# Designing a minibinder against a bacterial TIR domain

How can a small helical protein grip a surface that is both greasy and uneven? On this bacterial TIR domain-containing protein, the site runs from protruding aromatic rings to a low stretch of glycine and alanine, with charged residues at its rim. A binder must cover the nonpolar parts without stranding charges away from water.

The target's sequence: MSKQVFISHSNADSEWARLFADALRQHGIRVWLDQSQIKAGESLGEALEAGLRESDVLVALIDPQTSFRPNLYFELGAAIGMGKRVVPIVPRGLDDSKLPLQLRLRRYLIRESPENTAEQLADSLKAA

The starting binder, 81 residues long: SEEERKEMKEYIKEIFNKLESYVRLVKNNGGNVEAIKEFVKEFYPEFRKELLKKSEEAGEKLFSEEELKKEYERVMKVVNQ

Predicted complex (target, then binder):
Amino acid sequence: MSKQVFISHSNADSEWARLFADALRQHGIRVWLDQSQIKAGESLGEALEAGLRESDVLVALIDPQTSFRPNLYFELGAAIGMGKRVVPIVPRGLDDSKLPLQLRLRRYLIRESPENTAEQLADSLKAA
Amino acid sequence: SEEERKEMKEYIKEIFNKLESYVRLVKNNGGNVEAIKEFVKEFYPEFRKELLKKSEEAGEKLFSEEELKKEYERVMKVVNQ
Repeated sequence: MSKQVFISHSNADSEWARLFADALRQHGIRVWLDQSQIKAGESLGEALEAGLRESDVLVALIDPQTSFRPNLYFELGAAIGMGKRVVPIVPRGLDDSKLPLQLRLRRYLIRESPENTAEQLADSLKAA
Repeated sequence: SEEERKEMKEYIKEIFNKLESYVRLVKNNGGNVEAIKEFVKEFYPEFRKELLKKSEEAGEKLFSEEELKKEYERVMKVVNQ
């Protein structure tokens, strides 16, 4: 019924990601934020599996300050391996040689305000 | 330093254990194994590049090429199972 979005982000983007998630929810989109809430003793695999299996789209928030994120590679590989749509959200002016190849090959959104970016993503999901 | 080398060795094992977990996740869900294989192949040189950068910043090589390759091959074995 409603689309669900899995949001992959660095710790540096936690506040922006939360505002973005709230804005997406106001558009009727369900949102799963990644592992920032995994507690000691919980399996990363179980939480991630449920989040990805239930999501239609993985959104990769690219942090302008962080060039290498092993978890991004893992989440991206899993999403593509499970047949999920991937939408990168990229800061304006980013040197895209620092992105995994699969993200560079995809049409992406330019990061603006959380609200503006959420509206653009919601529109993109309707057109699909 | 010896402490930095030990920390790096543990970091490498942790990263490849996580990578293995994601590979198993995809396989357990009937996913596209060839896509995961390509991502693991892409990950290895980028991770090695990061380790070399960290070694340059520390002023010494912090990891063993042989140990890194063994971890990569271990995960590739899981991919190919």

All structures and effects on binding described here are computed rather than measured. Each mutant is made from, and compared with, the best design so far, called the parent. Mutations are always in the binder.

## 1. What does Tyr22→Ile + Val26→His + Glu42→Asn do?

This mutant is predicted to bind far worse and has no reliable placement. In the parent's first helix, Tyr22 lies against the target's Leu48, Phe74 and Glu75, and Val26 against its Ala78 and Gly81. In the second helix, Glu42 hydrogen-bonds to the backbone of target Leu101. Disturbing any of these could be responsible.

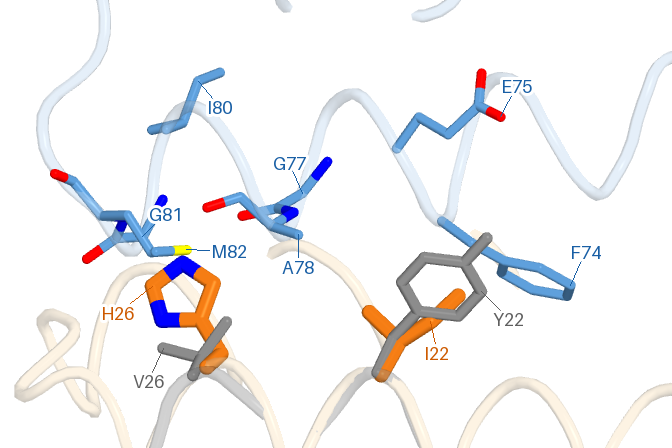
Tyr22→Ile + Val26→His laid onto the parent's pose near target Phe74, Ala78 and Gly81, with old side chains gray, new ones orange and target residues blue. Only one of the repeated predictions is pictured each time, with dashes for its possible hydrogen bonds; the text goes by what most predictions agree on, which may be fewer bonds.

## 2. How does Leu25→Lys + Phe39→Thr + Phe43→Met fare?

Predicted binding is worse. In the first helix, Lys25 leaves the target's Leu48 and Glu49 for Gly45. In the second, Thr39 keeps target Gly77 but gives up Leu76, Ile80 and Gln102, while Met43 loses target Pro70 and Phe74. Thinner nonpolar coverage is a likely cause, though no single mutation can be blamed.

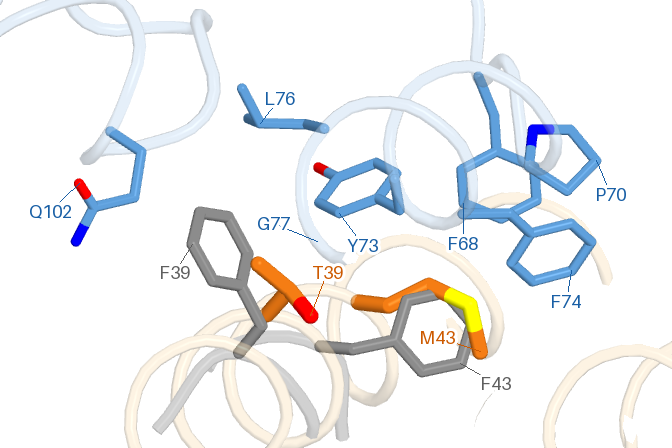
Phe39→Thr + Phe43→Met beside target Phe68, Tyr73, Phe74 and Gly77.

## 3. What happens with Val26→Ile?

It is predicted to bind far worse. Ile26 still meets the target's Ala78 and Gly81 and also reaches Met82, but binder Asn29 loses Met82 and binder Tyr22 loses target Glu75. So close to the target's backbone, there may be no room for an extra carbon without displacing neighbors.

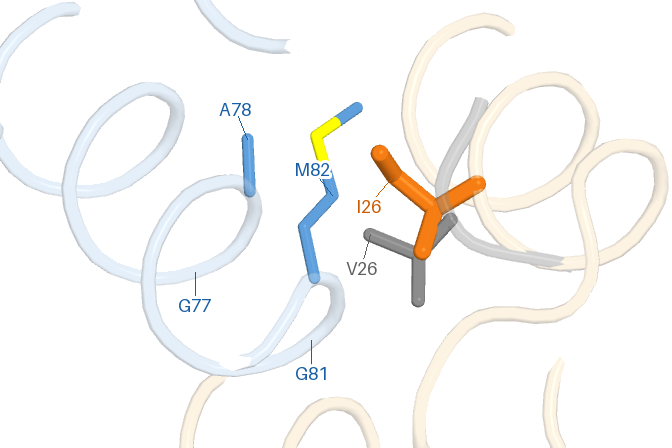
Val26→Ile facing target Ala78, Gly81 and Met82.

## 4. What comes of Leu19→Tyr + Gly31→Ala + Phe43→Tyr?

Much worse binding is expected, and the pose is uncertain. The parent's Leu19 and Phe43 meet target Phe74 from different helices, while Gly31, in the loop, only grazes target Gly81. Tyrosines may bring too much bulk and polarity to this nonpolar cluster.

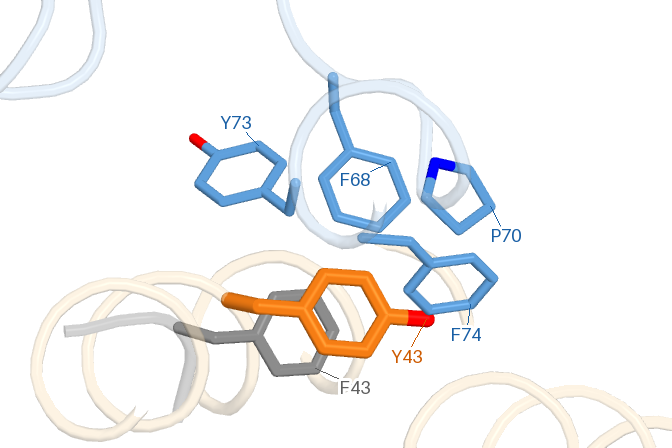
Phe43→Tyr among target Phe68, Pro70, Tyr73 and Phe74.

## 5. How does Tyr22→Trp + Val26→Lys + Glu50→Phe compare?

It is modelled as binding far worse, with no trustworthy pose. Binder Tyr22 had rested on target Phe74, and Glu50, in the second helix, on target Phe68. Either replacement could contribute, but a long, charged lysine seems especially ill suited to the tight space over target Ala78 and Gly81.

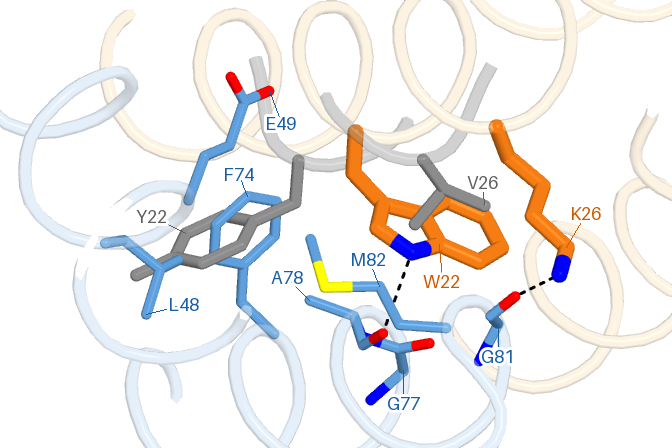
Tyr22→Trp + Val26→Lys near target Leu48, Phe74, Ala78 and Gly81.

## 6. What about Leu19→Arg + Tyr22→Gln + Val26→Tyr?

The prediction is for far worse binding, and the new contacts cannot be established. Polar side chains replace the leucine and tyrosine that covered target Phe74, and a large ring replaces the valine opposite target Gly81. Lost burial and crowding are both plausible.

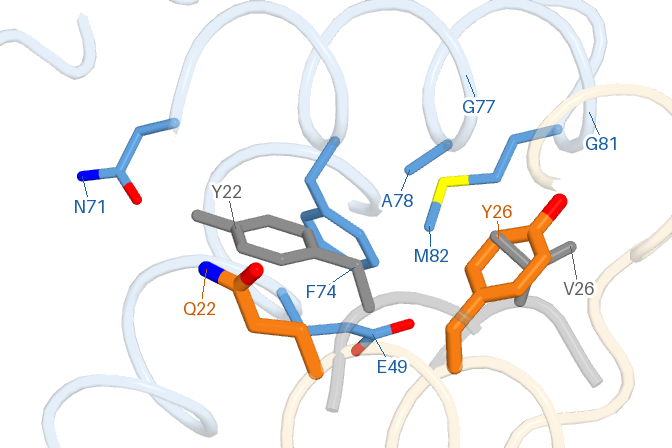
Tyr22→Gln + Val26→Tyr beside target Phe74, Ala78 and Gly81.

## 7. What is the effect of Leu25→Val + Glu42→Arg + Phe43→Tyr?

The mutant is predicted to bind worse. Val25 trades target Leu48 for Met82. Arg42 loses the hydrogen bond to target Leu101's backbone, perhaps because its side chain cannot act as an acceptor. Tyr43 retains only Tyr73 of the target patch that also includes Phe68, Pro70 and Phe74. A new hydrogen bond from binder Tyr22 to target Glu75 apparently does not compensate.

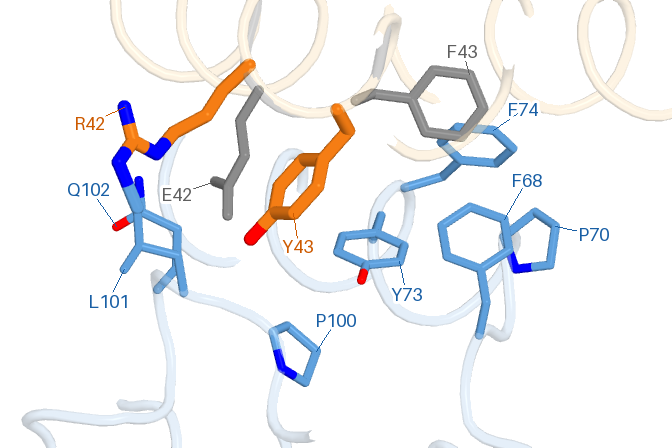
Glu42→Arg + Phe43→Tyr near target Tyr73, Phe74, Leu101 and Gln102.

## 8. Where does Ile36→Glu + Phe39→Arg + Glu50→Gly lead?

It leads to far worse predicted binding, without a dependable pose. The parent's Ile36 and Phe39 cover target Gly77, where charges would probably be costly to bury. Gly50 removes the side chain that met target Phe68 and may loosen the second helix.

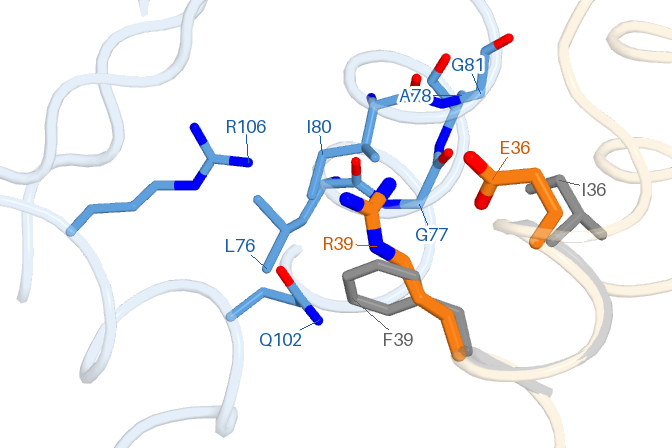
Ile36→Glu + Phe39→Arg laid onto the parent's pose near target Leu76, Gly77 and Ile80.

## 9. How does Lys18→Gln + Val26→Ile + Phe43→Leu turn out?

Computed binding is far worse, and the binder's position is unresolved. In the parent, Lys18 of the first helix and Phe43 both touch target Phe74. Val26→Ile was already costly alone, and removing the ring at position 43 may add to the damage.

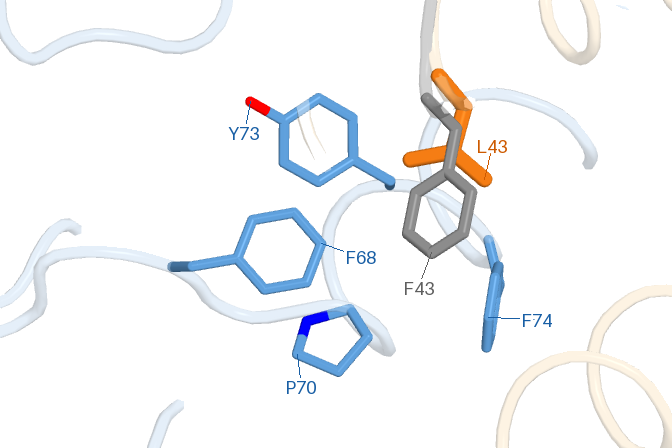
Phe43→Leu among target Phe68, Pro70, Tyr73 and Phe74.

## 10. What does Tyr11→Arg + Ala35→Phe + Glu50→Gln change?

This design is expected to bind worse. Position 11 stays at the fringe of target Pro70, Gln50 keeps target Phe68, and Phe35 settles on target Ile80, which alanine only brushed. Elsewhere, binder Tyr22, Asn32 and Glu42 lose packing against target Leu48, Gly81 and Tyr73, respectively. The added ring may nudge the binder out of place.

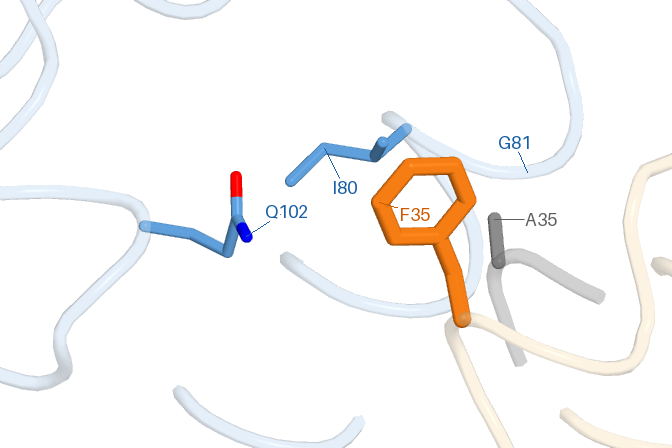
Ala35→Phe beside target Ile80, Gly81 and Gln102.

## 11. What happens with Ile36→Met?

It is predicted to bind far better and becomes the parent. Met36 covers target Gly77, as isoleucine did, while binder Glu42 gains packing against target Leu101 and binder Tyr22 loses target Leu48. These shifts hardly explain so large a gain. Flexible, unbranched methionine may lie more comfortably over the backbone that glycine leaves exposed.

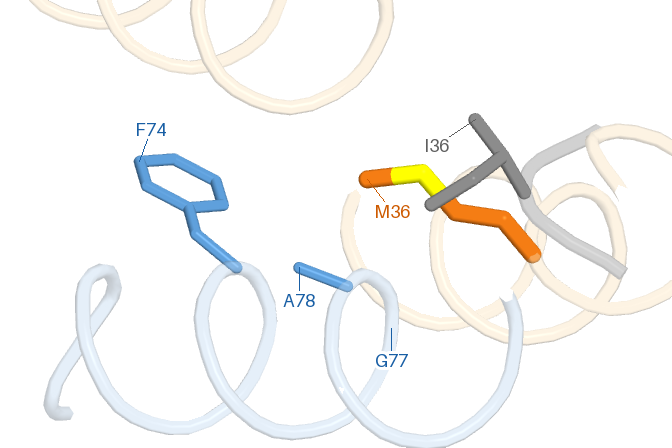
Ile36→Met facing target Phe74, Gly77 and Ala78.

## 12. How does Asn29→Glu fare?

Predicted binding is far worse. At the end of the first helix, Glu29 keeps target Met82 and exchanges a hydrogen bond to target Glu49 for a salt bridge with target Arg53. That bridge may not repay the lost bond and the repulsion between nearby glutamates.

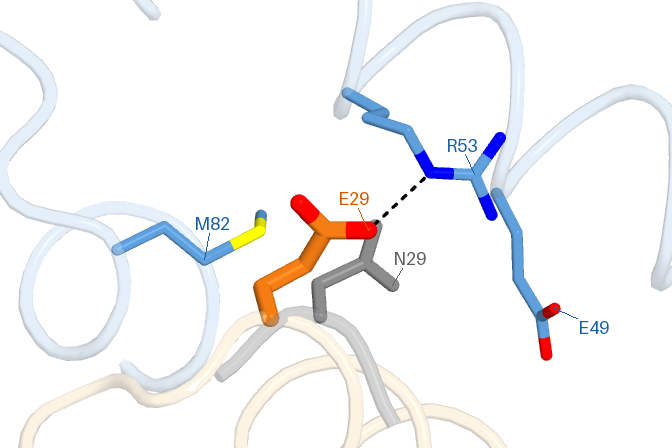
Asn29→Glu near target Glu49, Arg53 and Met82.

## 13. What about Ser21→Val + Glu38→Arg + Phe39→Tyr?

Modelled binding is about the same, so the parent stays. Val21 remains peripheral, Arg38 makes fuller contact with target Gln102, and Tyr39 keeps phenylalanine's target partners Leu76, Gly77, Ile80 and Gln102. Position 39 seems able to accommodate a hydroxyl group.

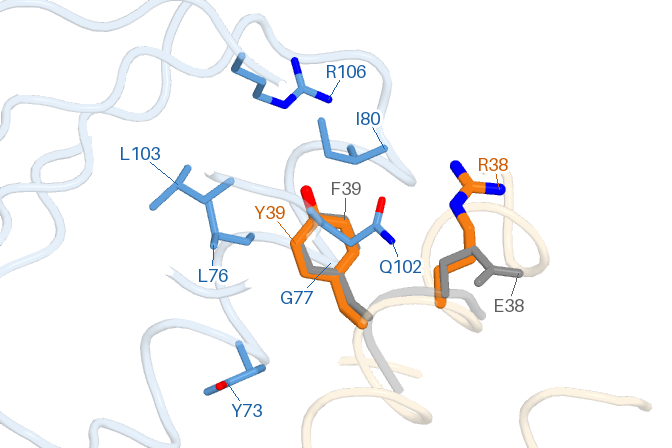
Glu38→Arg + Phe39→Tyr beside target Leu76, Gly77, Ile80 and Gln102.

## 14. What does Asn32→Thr do?

It leaves predicted binding essentially unchanged and is not kept. With either side chain, this loop residue forms a backbone-to-backbone hydrogen bond with target Gly81, which probably explains the tolerance.

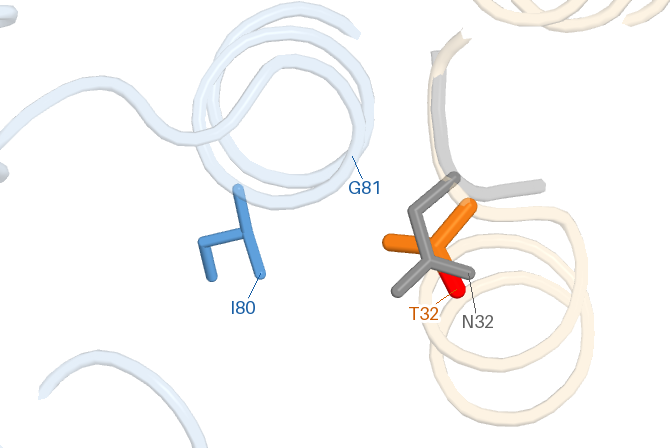
Asn32→Thr next to target Ile80 and Gly81.

## 15. How does Lys18→Gln + Leu25→Phe + Asn29→Glu compare?

Better binding is predicted, and all three mutations join Met36 in the parent. Gln18 stays on target Phe74 but loses lysine's hydrogen bond to target Asn71. Phe25 keeps the target's Glu49 and Met82 and adds Leu52, while Glu29 again pairs with target Arg53. Since Asn29→Glu alone was harmful, one or both companions must make the difference, plausibly Phe25 through broader nonpolar packing.

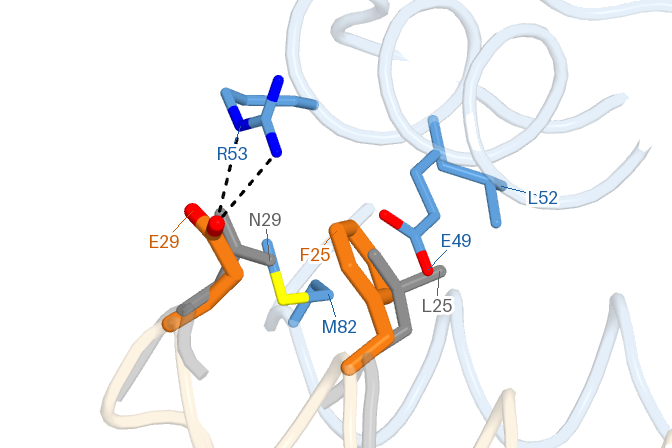
Leu25→Phe + Asn29→Glu against target Glu49, Leu52, Arg53 and Met82.

## 16. What comes of Ala35→Arg + Glu38→Lys + Glu46→Asn?

The mutant is computed to bind far worse and cannot be placed reliably. The parent's Ala35 and Glu38 only skim target Ile80 and Gln102, whereas Glu46 lies against target Phe68 and Tyr73. Shortening that side chain, or making the second helix much more positive, could be the cause.

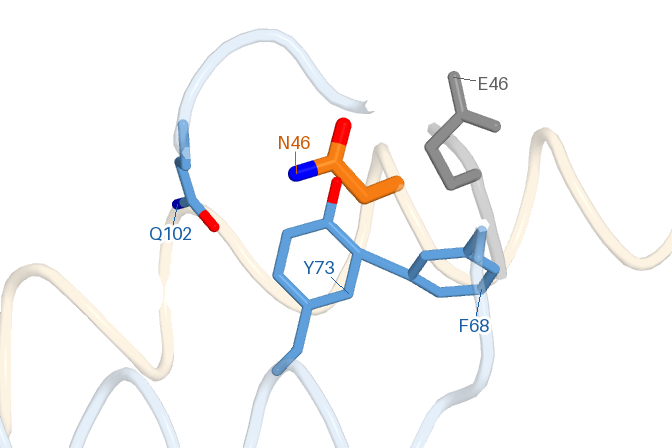
Glu46→Asn near target Phe68, Tyr73 and Gln102.

## 17. What is the effect of Asn28→Arg + Asn32→Ser + Phe39→Thr?

It is predicted to bind better, and the mutations are kept. In the first helix, Asn28 had no steady partner, but Arg28 forms a salt bridge with target Glu49. Ser32 preserves the backbone bond to target Gly81. Thr39 keeps the target's Leu76 and Gly77 and exchanges Ile80 and Gln102 for Tyr73. The salt bridge is a plausible source of the gain, though it is not tested alone. Thr39 also appears in the unsuccessful mutant 2, so its own contribution is unclear.

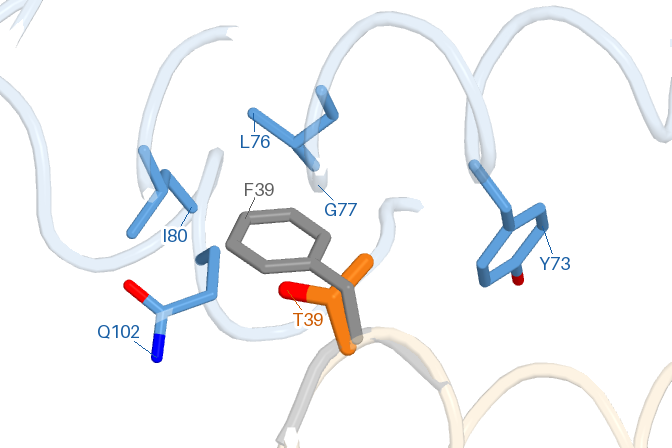
Phe39→Thr beside target Tyr73, Leu76, Gly77 and Ile80.

## Which design comes out best?

Mutant 17 does, and it is predicted to bind far better than the starting design, with a confidently modelled interface. It carries Lys18→Gln + Leu25→Phe + Asn28→Arg + Asn29→Glu + Asn32→Ser + Ile36→Met + Phe39→Thr.

Its sequence: SEEERKEMKEYIKEIFNQLESYVRFVKREGGSVEAMKETVKEFYPEFRKELLKKSEEAGEKLFSEEELKKEYERVMKVVNQ

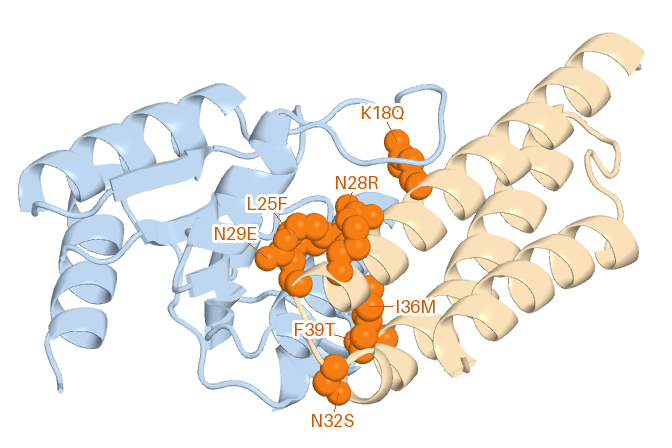
The final complex, with the target pale blue, the binder pale orange and side chains that differ from the start as orange spheres.

## What does this target want from a binder?

The predictions favor a nonpolar core spread over two helices. Binder Leu19, Tyr22 and Phe43 surround target Phe74, while compact Val26 and flexible Met36 cover the target's Gly77, Ala78 and Gly81. The preferences at 26 and 36 are the best supported, because single mutations isolate them. Every mutant that replaces Phe43 fares worse, though each also carries other changes.

At the rim, the favored combination puts Phe25 on target Leu52 and Met82, with Arg28 and Glu29 opposite target Glu49 and Arg53. Glu42 bonds to the backbone of target Leu101, and Glu46 lies along target Phe68 and Tyr73. Binder position 32 accepts several small polar residues, and position 39 can be aromatic or, in a suitable setting, threonine.

The predictions argue against enlarging binder position 26, putting charges in the core, or introducing Glu29 by itself. A new contact, even a salt bridge, has to be weighed against whatever it displaces.